A histidine in a surface loop, followed closely by two tryptophans, marked the binding site on the target, calpastatin from Lachnospiraceae (the sequence may represent one domain). The binder was a helical minibinder of 64 residues. Nothing here was measured in an experiment: the structures and the effects on binding were all computed.

Target sequence: MEADAMSGLQRFTDAQKMDFDTALAEIRNGRKESHWMWYIFPQLCGLGFSSMSEYYGIKDLKEAEDFLNDPYLGGNLRTISRALLELKTDDPHQVFGSPDDLKLLSCMTLFEAAEGRGGVFTKVIEKYYKGRRDQKTEKMLGRG

Starting binder: QLTPRERAIAELAFLLPVFMRKLGLPLASALAAIDVEEFERLQERARGMSDDEYDAELEKFLRQ

Modelled complex:
């Protein structure tokens, strides 16, 4: 189908129109309480095994770049990432619980690779993970 | 504000295409088979679940 590029990112746009405001409010209150991780903090394909993880997996670095360049999706990811920086805690388990806390690292590692270092994604990694990146994501991207 | 039933229906409409693609069932048939009251109860229990746990519970629910 010729609409698959738009349909590809559209899966995120459709989901975020429903849930982004809820996700942002929960993060600002310091704790994820509902189910939105798959499409708010997506990770590279191959890391998750559930139906939603497969459907919302980011295919490659190019799709991550396209996600960031989309004004809605990129803007939302940066906004919610800044909200994480504003929390007093630095413990991702307190905010997300297990294993969603590990998905945040995978997401931040991927989008840092897409954007470059020094931005909001780098700052989340430094704050919540002491600068340690997700090694599985780096290996899949060929960064070692 | 959505009632619990309205929220359940909206979430089902959102989630079903994801799972119907995986299960190979037409959406209309799945909607006809779903007990919305049971889904509402699942959503209440789900508040404490991780996303992976909820995904697994949704898959079990929809395979019935």
């Amino acid at each position: 189908m010729e609409a698959d590029a738009m349909s590809g990112l559209q899966r995120f746009t459709d989901a975020q129109k429903m849930d982004f405001d809820t996700a942002l409010a929960e993060i600002r209150n310091g704790r994820k309480e509902s189910h939105w991780m798959w499409y708010i903090f997506p990770q590279l394909c191959g890391l998750g095994f559930s139906s939603m993880s497969e459907y919302y997996g980011i295919k490659d670095l190019k799709e991550a770049e396209d996600f960031l360049n989309d004004p809605y999706l990129g803007g939302n990811l940066r906004t919610i990432s800044r909200a994480l920086l504003e929390l007093k805690t630095d413990d991702p388990h307190q905010v997300f619980g297990s294993p969603d806390d590990l998905k945040l690292l995978s997401c931040m590692t991927l989008f840092e690779a897409a954007e470059g270092r020094g931005g909001v994604f780098t700052k989340v990694i430094e704050k919540y993970y002491k600068g340690r990146r997700d090694q599985k994501t780096e290996k899949m991207l060929g960064r070692g | 504000q959505l009632t619990p039933r309205e929220r359940a229906i909206a979430e089902l409409a959102f989630l079903l295409p994801v799972f119907m693609r995986k299960l190979g069932l037409p959406l209309a048939s799945a909607l006809a088979a779903i007990d919305v009251e049971e889904f509402e109860r699942l959503q209440e229990r789900a508040r404490g679940m991780s996303d992976d746990e909820y995904d697994a519970e949704l898959e079990k629910f929809l395979r019935q």

At the start, the binder's first helix lay against target A15, M18, Y39, S51, M52 and Y55. Its fourth helix met the loop around target H35 and reached target S50, M52, D100 and K103. Each trial made replacements in the best design so far and was compared with it.

Trial 1 made D55S/E59D. Binder D55 had hydrogen-bonded to target S50 and the backbone of M52, while binder E59 only grazed target S51. The pair was predicted to be damaging. No reliable binding pose emerged, perhaps because serine lacked the reach and charge of aspartate.

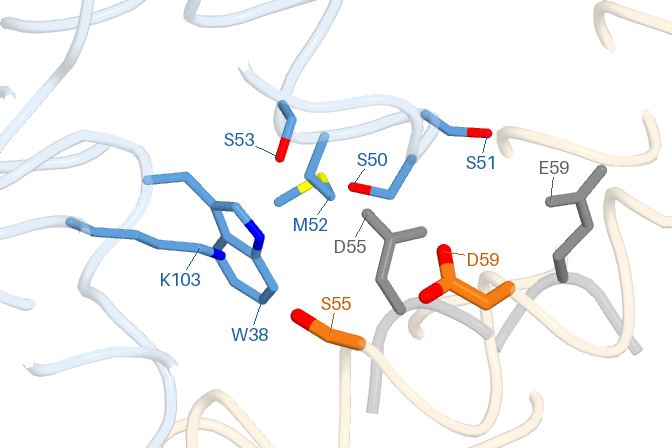
D55S/E59D overlaid on the earlier pose near target S50, S51 and M52, with old side chains gray, new ones orange and target residues blue. Dashes in these pictures mark polar contacts in a single prediction; only those that persist from model to model count as bonds in the text.

Trial 2 combined M49L/D51Y. Binder M49 had brushed target H35. Binder D51 had formed a salt bridge with target K32, hydrogen-bonded to H35 and the loop backbone, and nestled against M37, W38 and D100. The change was predicted to be damaging, and the placement became uncertain. A bulky, neutral tyrosine probably fitted this polar pocket poorly.

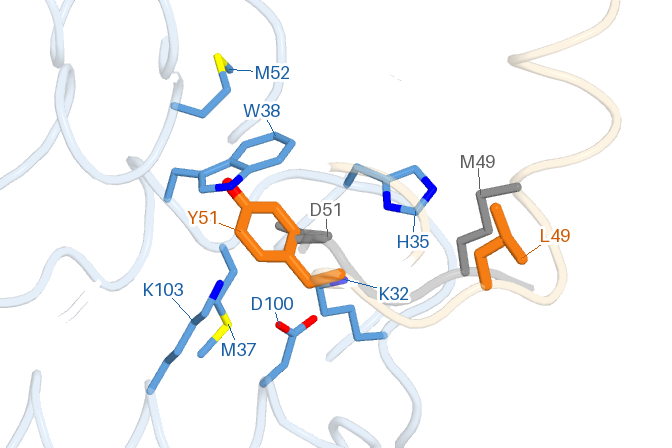
M49L/D51Y overlaid on the earlier pose, with target K32, H35, W38 and D100.

In trial 3, E11M/D55E replaced binder E11, which had no lasting target contact, and binder D55, beside target S50 and M52. Predicted to be advantageous, both replacements were carried forward. M11 lightly touched target M18, while E55 kept the aspartate's hydrogen bonds and added one to the backbone of target S51. The longer acid may have reached the backbone amides better, though neither replacement was tested alone.

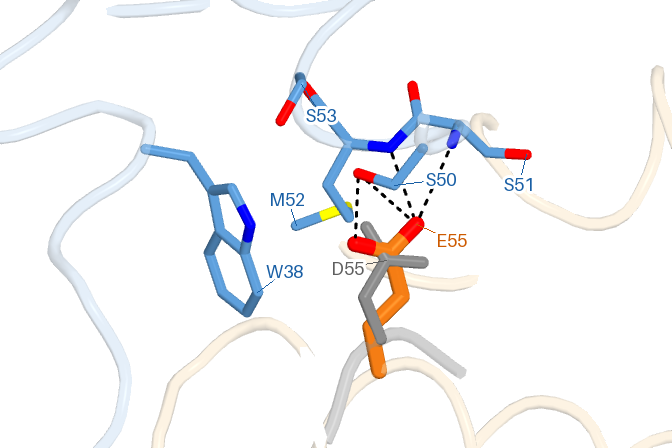
D55E beside target S50, S51 and M52.

Trial 4 introduced F19N/E55K, where binder F19 had rested on target M52 and binder E55 had bonded to target S50 and the adjoining backbone. This combination was predicted to be damaging and gave no dependable pose. Asparagine offered less nonpolar surface and lysine could not accept hydrogen bonds, so either might have been responsible.

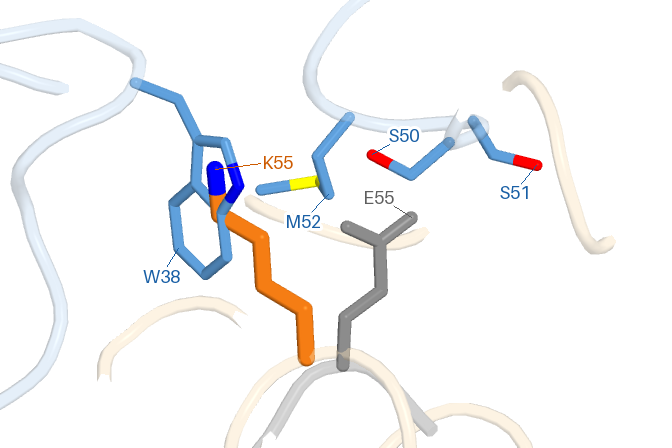
E55K overlaid on the earlier pose, with target S50, S51 and M52.

A46S/Y54L followed in trial 5. The backbone of binder A46 had hydrogen-bonded to target H35, and binder Y54 had leaned on target H35 and W38. The prediction was that the pair would be damaging. With the pose unresolved, the loss of ring-against-ring packing was only a plausible explanation.

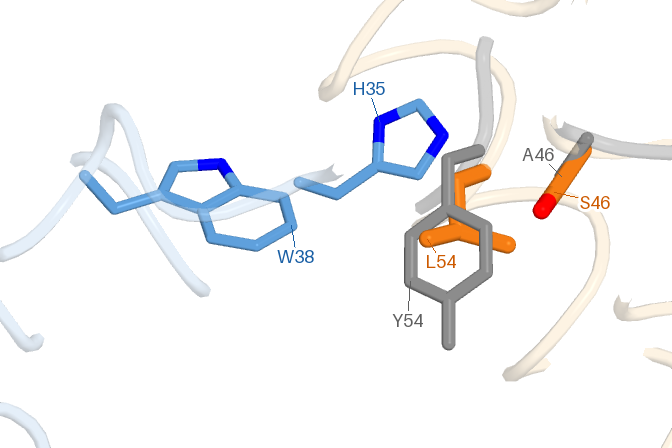
A46S/Y54L near target H35 and W38.

Trial 6 tested V18R alone, at a binder valine that sat against target S51, M52 and Y55. It was predicted to be tolerated, with about no change, and was not kept. R18 stayed on target Y55 and hydrogen-bonded to Y56, but left S51 and M52, while binder F14 lost target Y39. The new bond may have offset the lost packing.

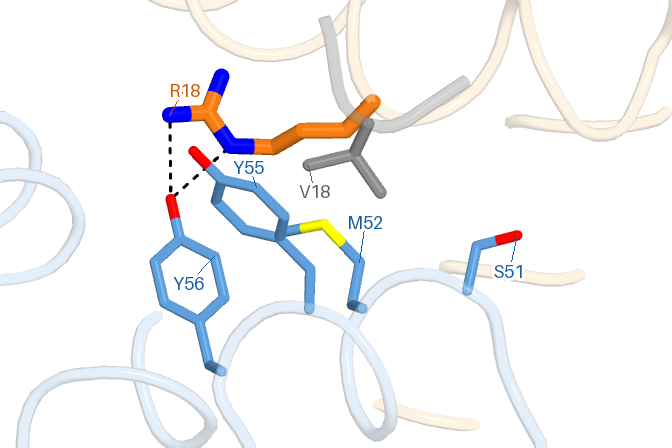
V18R among target S51, M52, Y55 and Y56.

Trial 7 made F14L, where the binder's phenylalanine had touched target A15, M18 and Y39. The replacement was predicted to be advantageous and joined the best design so far. L14 lay against target D14 and A15 instead. A smaller nonpolar side chain may have let the helix settle more comfortably.

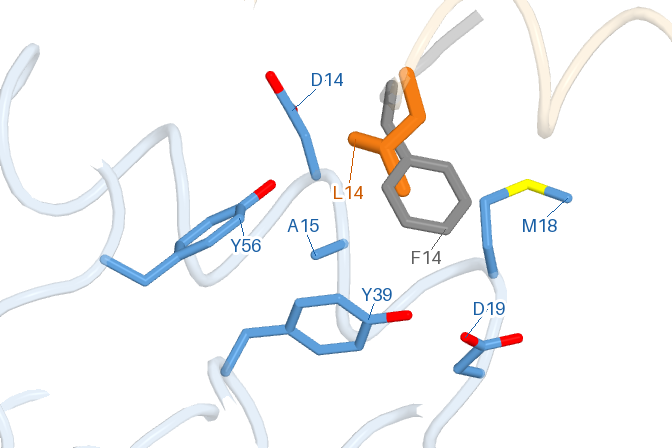
F14L near target D14, A15, M18 and Y39.

In trial 8, R7Q/E55V changed binder R7, which hydrogen-bonded to the backbone of target M18, and binder E55, which held the target's S50 to M52 segment. Together they were predicted to be severely damaging. No trustworthy pose remained. Valine's side chain could make none of the glutamate's hydrogen bonds, and losing the arginine may have added to the cost.

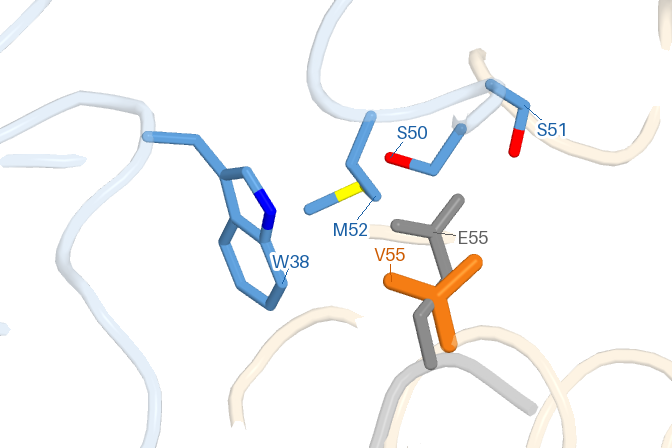
E55V beside target S50, S51 and M52.

Trial 9 paired E38D/E55A. Binder E38 had made no consistent contact, whereas binder E55 bonded to target S50, S51 and M52. This variant was predicted to be highly damaging and could not be placed with confidence. Since position 38 lay outside the interface, removal of the acid at 55 was the likelier cause.

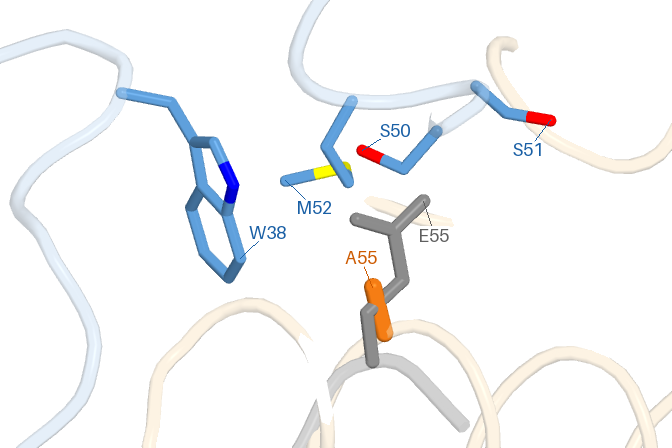
E55A with target W38, S50, S51 and M52.

Trial 10 made only D51S, at the binder aspartate enclosed by target K32, H35, M37, W38 and D100. It was predicted to be damaging. S51 of the binder retained just a hydrogen bond to target D100, and binder A10 slipped off target M18. The salt bridge and loop hydrogen bonds apparently outweighed any repulsion between the aspartate and D100.

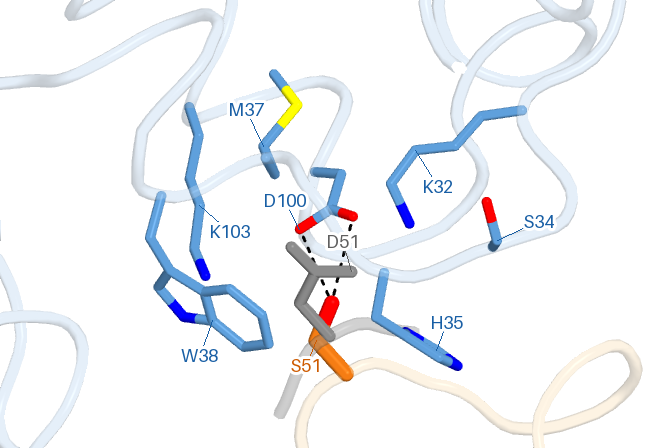
D51S among target K32, H35, M37, W38 and D100.

V18F/D51L came in trial 11. Binder V18 had touched target S51, M52 and Y55, and binder D51 had engaged the target's H35 loop. The two were predicted to be very damaging, leaving no credible pose. Leucine resembled aspartate in shape but lacked its polar groups, which probably left the pocket's hydrogen-bond donors unsatisfied.

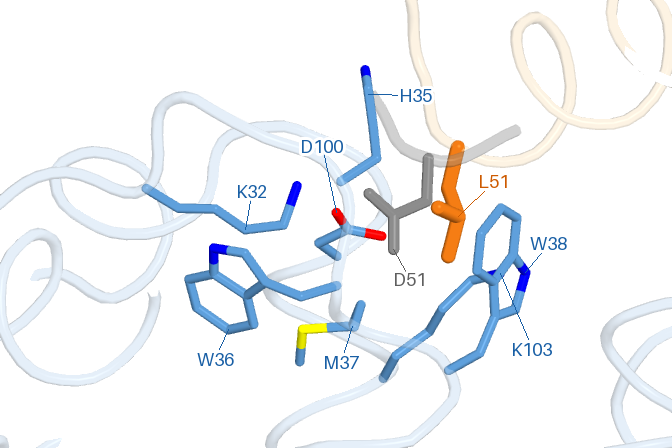
D51L near target K32, H35, M37 and D100.

Trial 12 used V18F/K22E, changing the same binder valine and binder K22, which then only skimmed target F49, S50, S51 and E54. Here the pair was predicted to be damaging. F18 kept the valine's partners and E22 grazed target S51; binder L14 gained target M18, while binder F19 lost target S51. The larger ring may have displaced its neighbor, or the new acid may have been repelled by target E54.

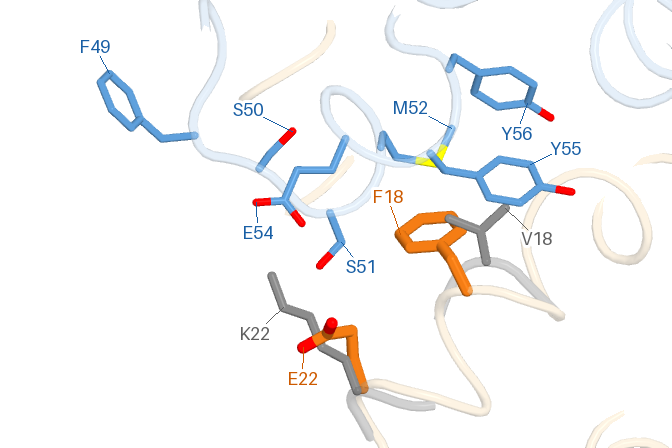
V18F/K22E with target S51, M52, E54 and Y55.

Trial 13 made A46M, at the binder alanine whose backbone bonded to target H35. This was predicted to be advantageous, and the methionine was retained. M46 made the same backbone bond and nothing new, so the contacts did not explain the gain.

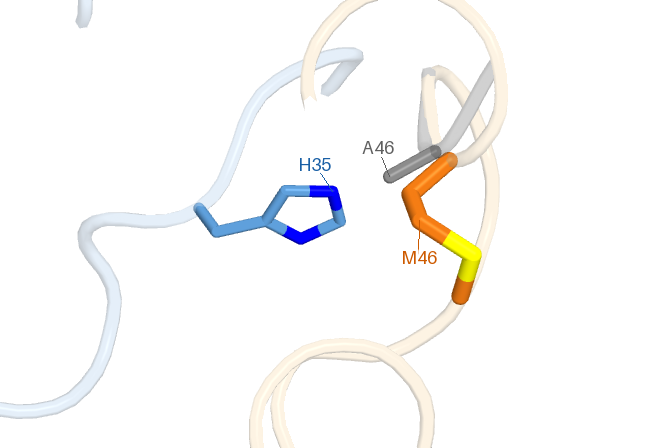
A46M beside target H35.

In trial 14, L14A shortened the binder leucine lying on target D14 and A15. The replacement was predicted to be damaging. Binder A14 touched target A15 and Y39 and bonded through its backbone to Y56, but binder F19 lost target S51 and M52, and binder D51 no longer packed against target D100. Alanine was perhaps too small to hold the helix in position, making leucine the best of the sizes tried.

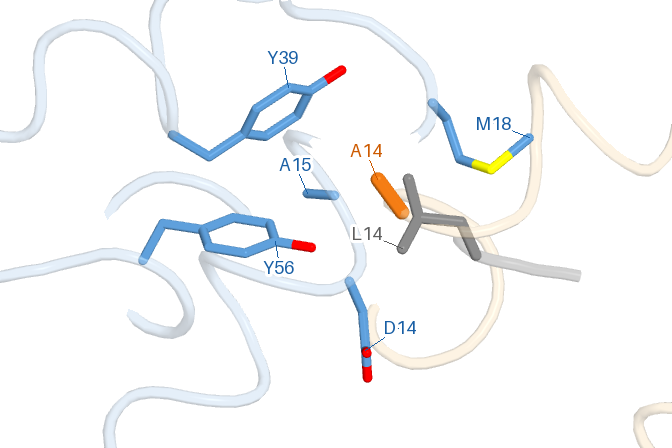
L14A near target D14, A15, Y39 and Y56.

Trial 15 combined V18R/D52E. Binder V18 had contacted target S51, M52 and Y55, and binder D52 had formed a salt bridge with target K103. The result was predicted to be strongly damaging. R18 packed and hydrogen-bonded with target Y55, while E52 lost the bridge and lay on target P99. Binder K22 gained packing on target S51 as binder F19 lost it. Because V18R had been tolerated in an earlier background, the broken salt bridge was the main suspect.

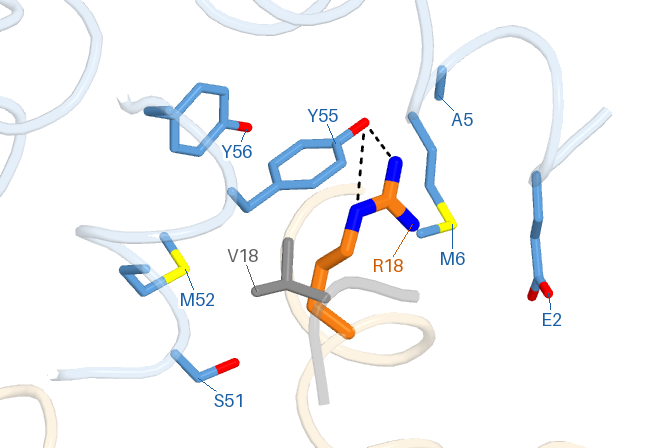
V18R with target S51, M52, Y55 and Y56.

D52E/Y54K, in trial 16, altered the binder's partner for target K103 and the binder ring resting on target H35 and W38. It was predicted to be deeply damaging, and no pose could be assigned reliably. A mispositioned acid and a missing aromatic ring could each have contributed.

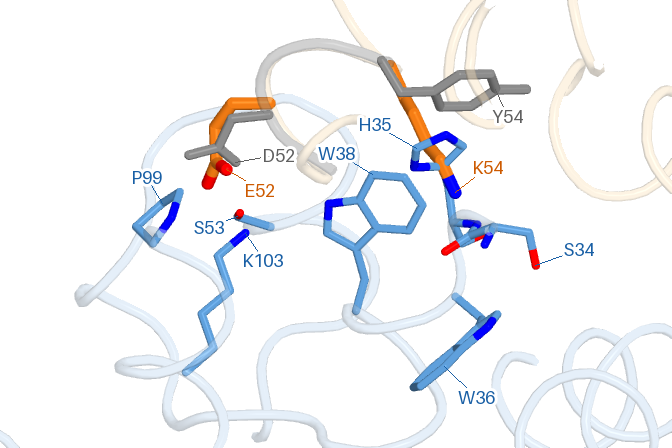
D52E/Y54K overlaid on the earlier pose, with target H35, W38, P99 and K103.

Trial 17 changed a binder loop with R47S/S50N. Binder R47 had lain against target E33, and binder S50 had brushed target H35, S98, P99 and D100. These replacements were predicted to be badly damaging. Both new residues touched the target only faintly, and backbone hydrogen bonds disappeared from binder G48 to target E33, binder M49 to target H35, and binder D51 to target D100. The original side chains probably helped shape the loop for those bonds.

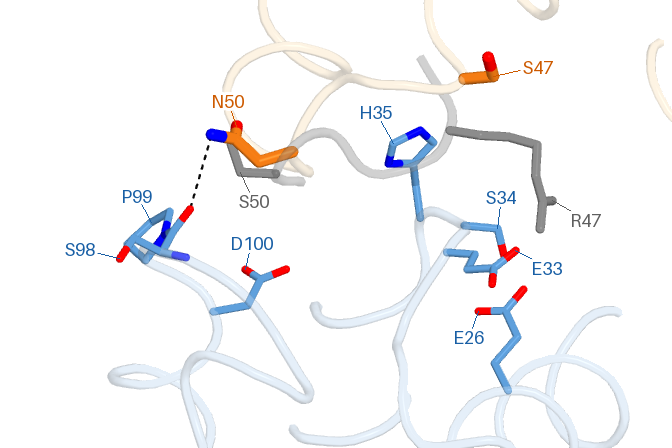
R47S/S50N near target E33, H35, S98, P99 and D100.

Trial 18 restored starting residues with M11E/M46A. Binder M11 had by then settled on target M18, and the backbone of binder M46 bonded to target H35. The reversal was predicted to be heavily damaging. E11 made no persistent contact, and binder F19 left target S51. A46 kept its bond, but binder G48 and M49 lost theirs to target E33 and H35, suggesting that M46 may have steadied the adjoining loop.

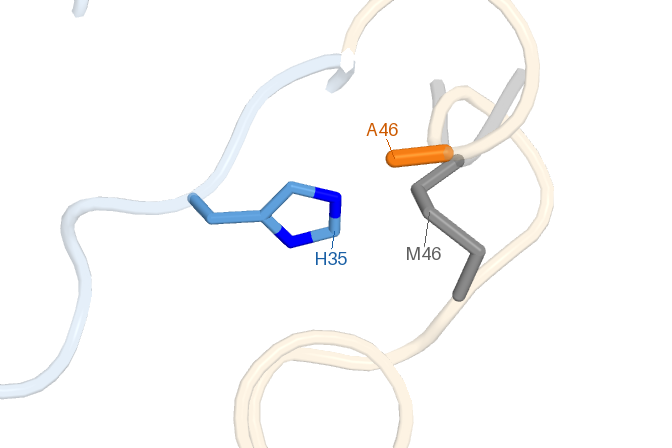
M46A next to target H35.

Trial 19 made M20I/L25K, at binder positions that had no regular contact with the target. The pair was predicted to be advantageous and was kept. Neither new residue engaged the target, so any benefit presumably arose within the binder, and the contacts left it unexplained.

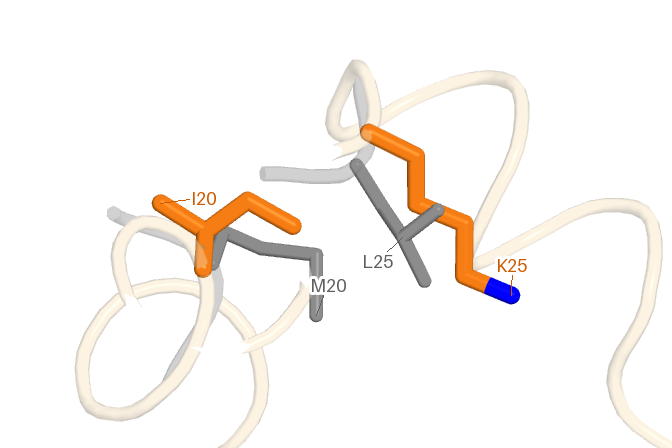
M20I/L25K, with no target residue near enough to be drawn.

The overall best design carried E11M/F14L/M20I/L25K/A46M/D55E. It was predicted to be greatly advantageous relative to the start, with a confidently modelled interface.

Final binder: QLTPRERAIAMLALLLPVFIRKLGKPLASALAAIDVEEFERLQERMRGMSDDEYEAELEKFLRQ

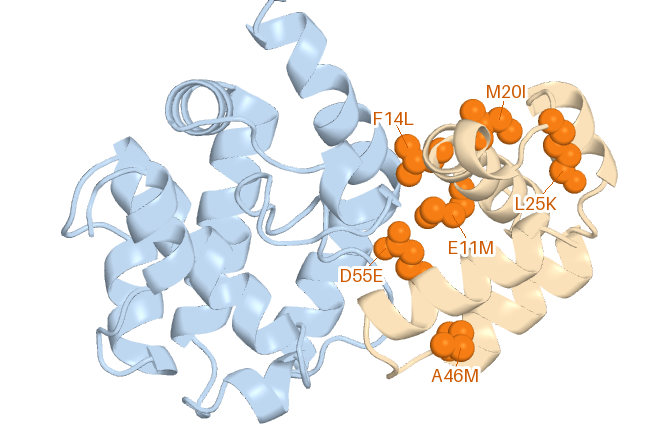
The final complex, with the target pale blue, the binder pale orange and side chains that differ from the start shown as orange spheres.

The predictions favored a binder that presented acids of the right length: aspartate at 51 for target K32 and the H35 loop, aspartate at 52 for target K103, and glutamate at 55 for target S50 and the backbone after it. They also favored tyrosine at binder 54 against target H35 and W38, methionine at 46, and an unaltered loop from 47 to 50 lending its backbone to target E33 and H35.

Along the binder's first helix, the preferred side chains were mostly nonpolar: methionine at 11 on target M18, a medium-sized leucine at 14 on target D14 and A15, and L15, V18 and F19 around target M52. Binder R7 and K22 flanked these, forming a salt bridge with target D19 and a hydrogen bond with target S51, respectively. Position 18 tolerated arginine alone without gain. The computed results argued against removing the acid at binder 51 or shrinking 14 to alanine. On weaker evidence from paired replacements, they also argued against removing the acid at 55, lengthening the one at 52, or giving up the ring at 54.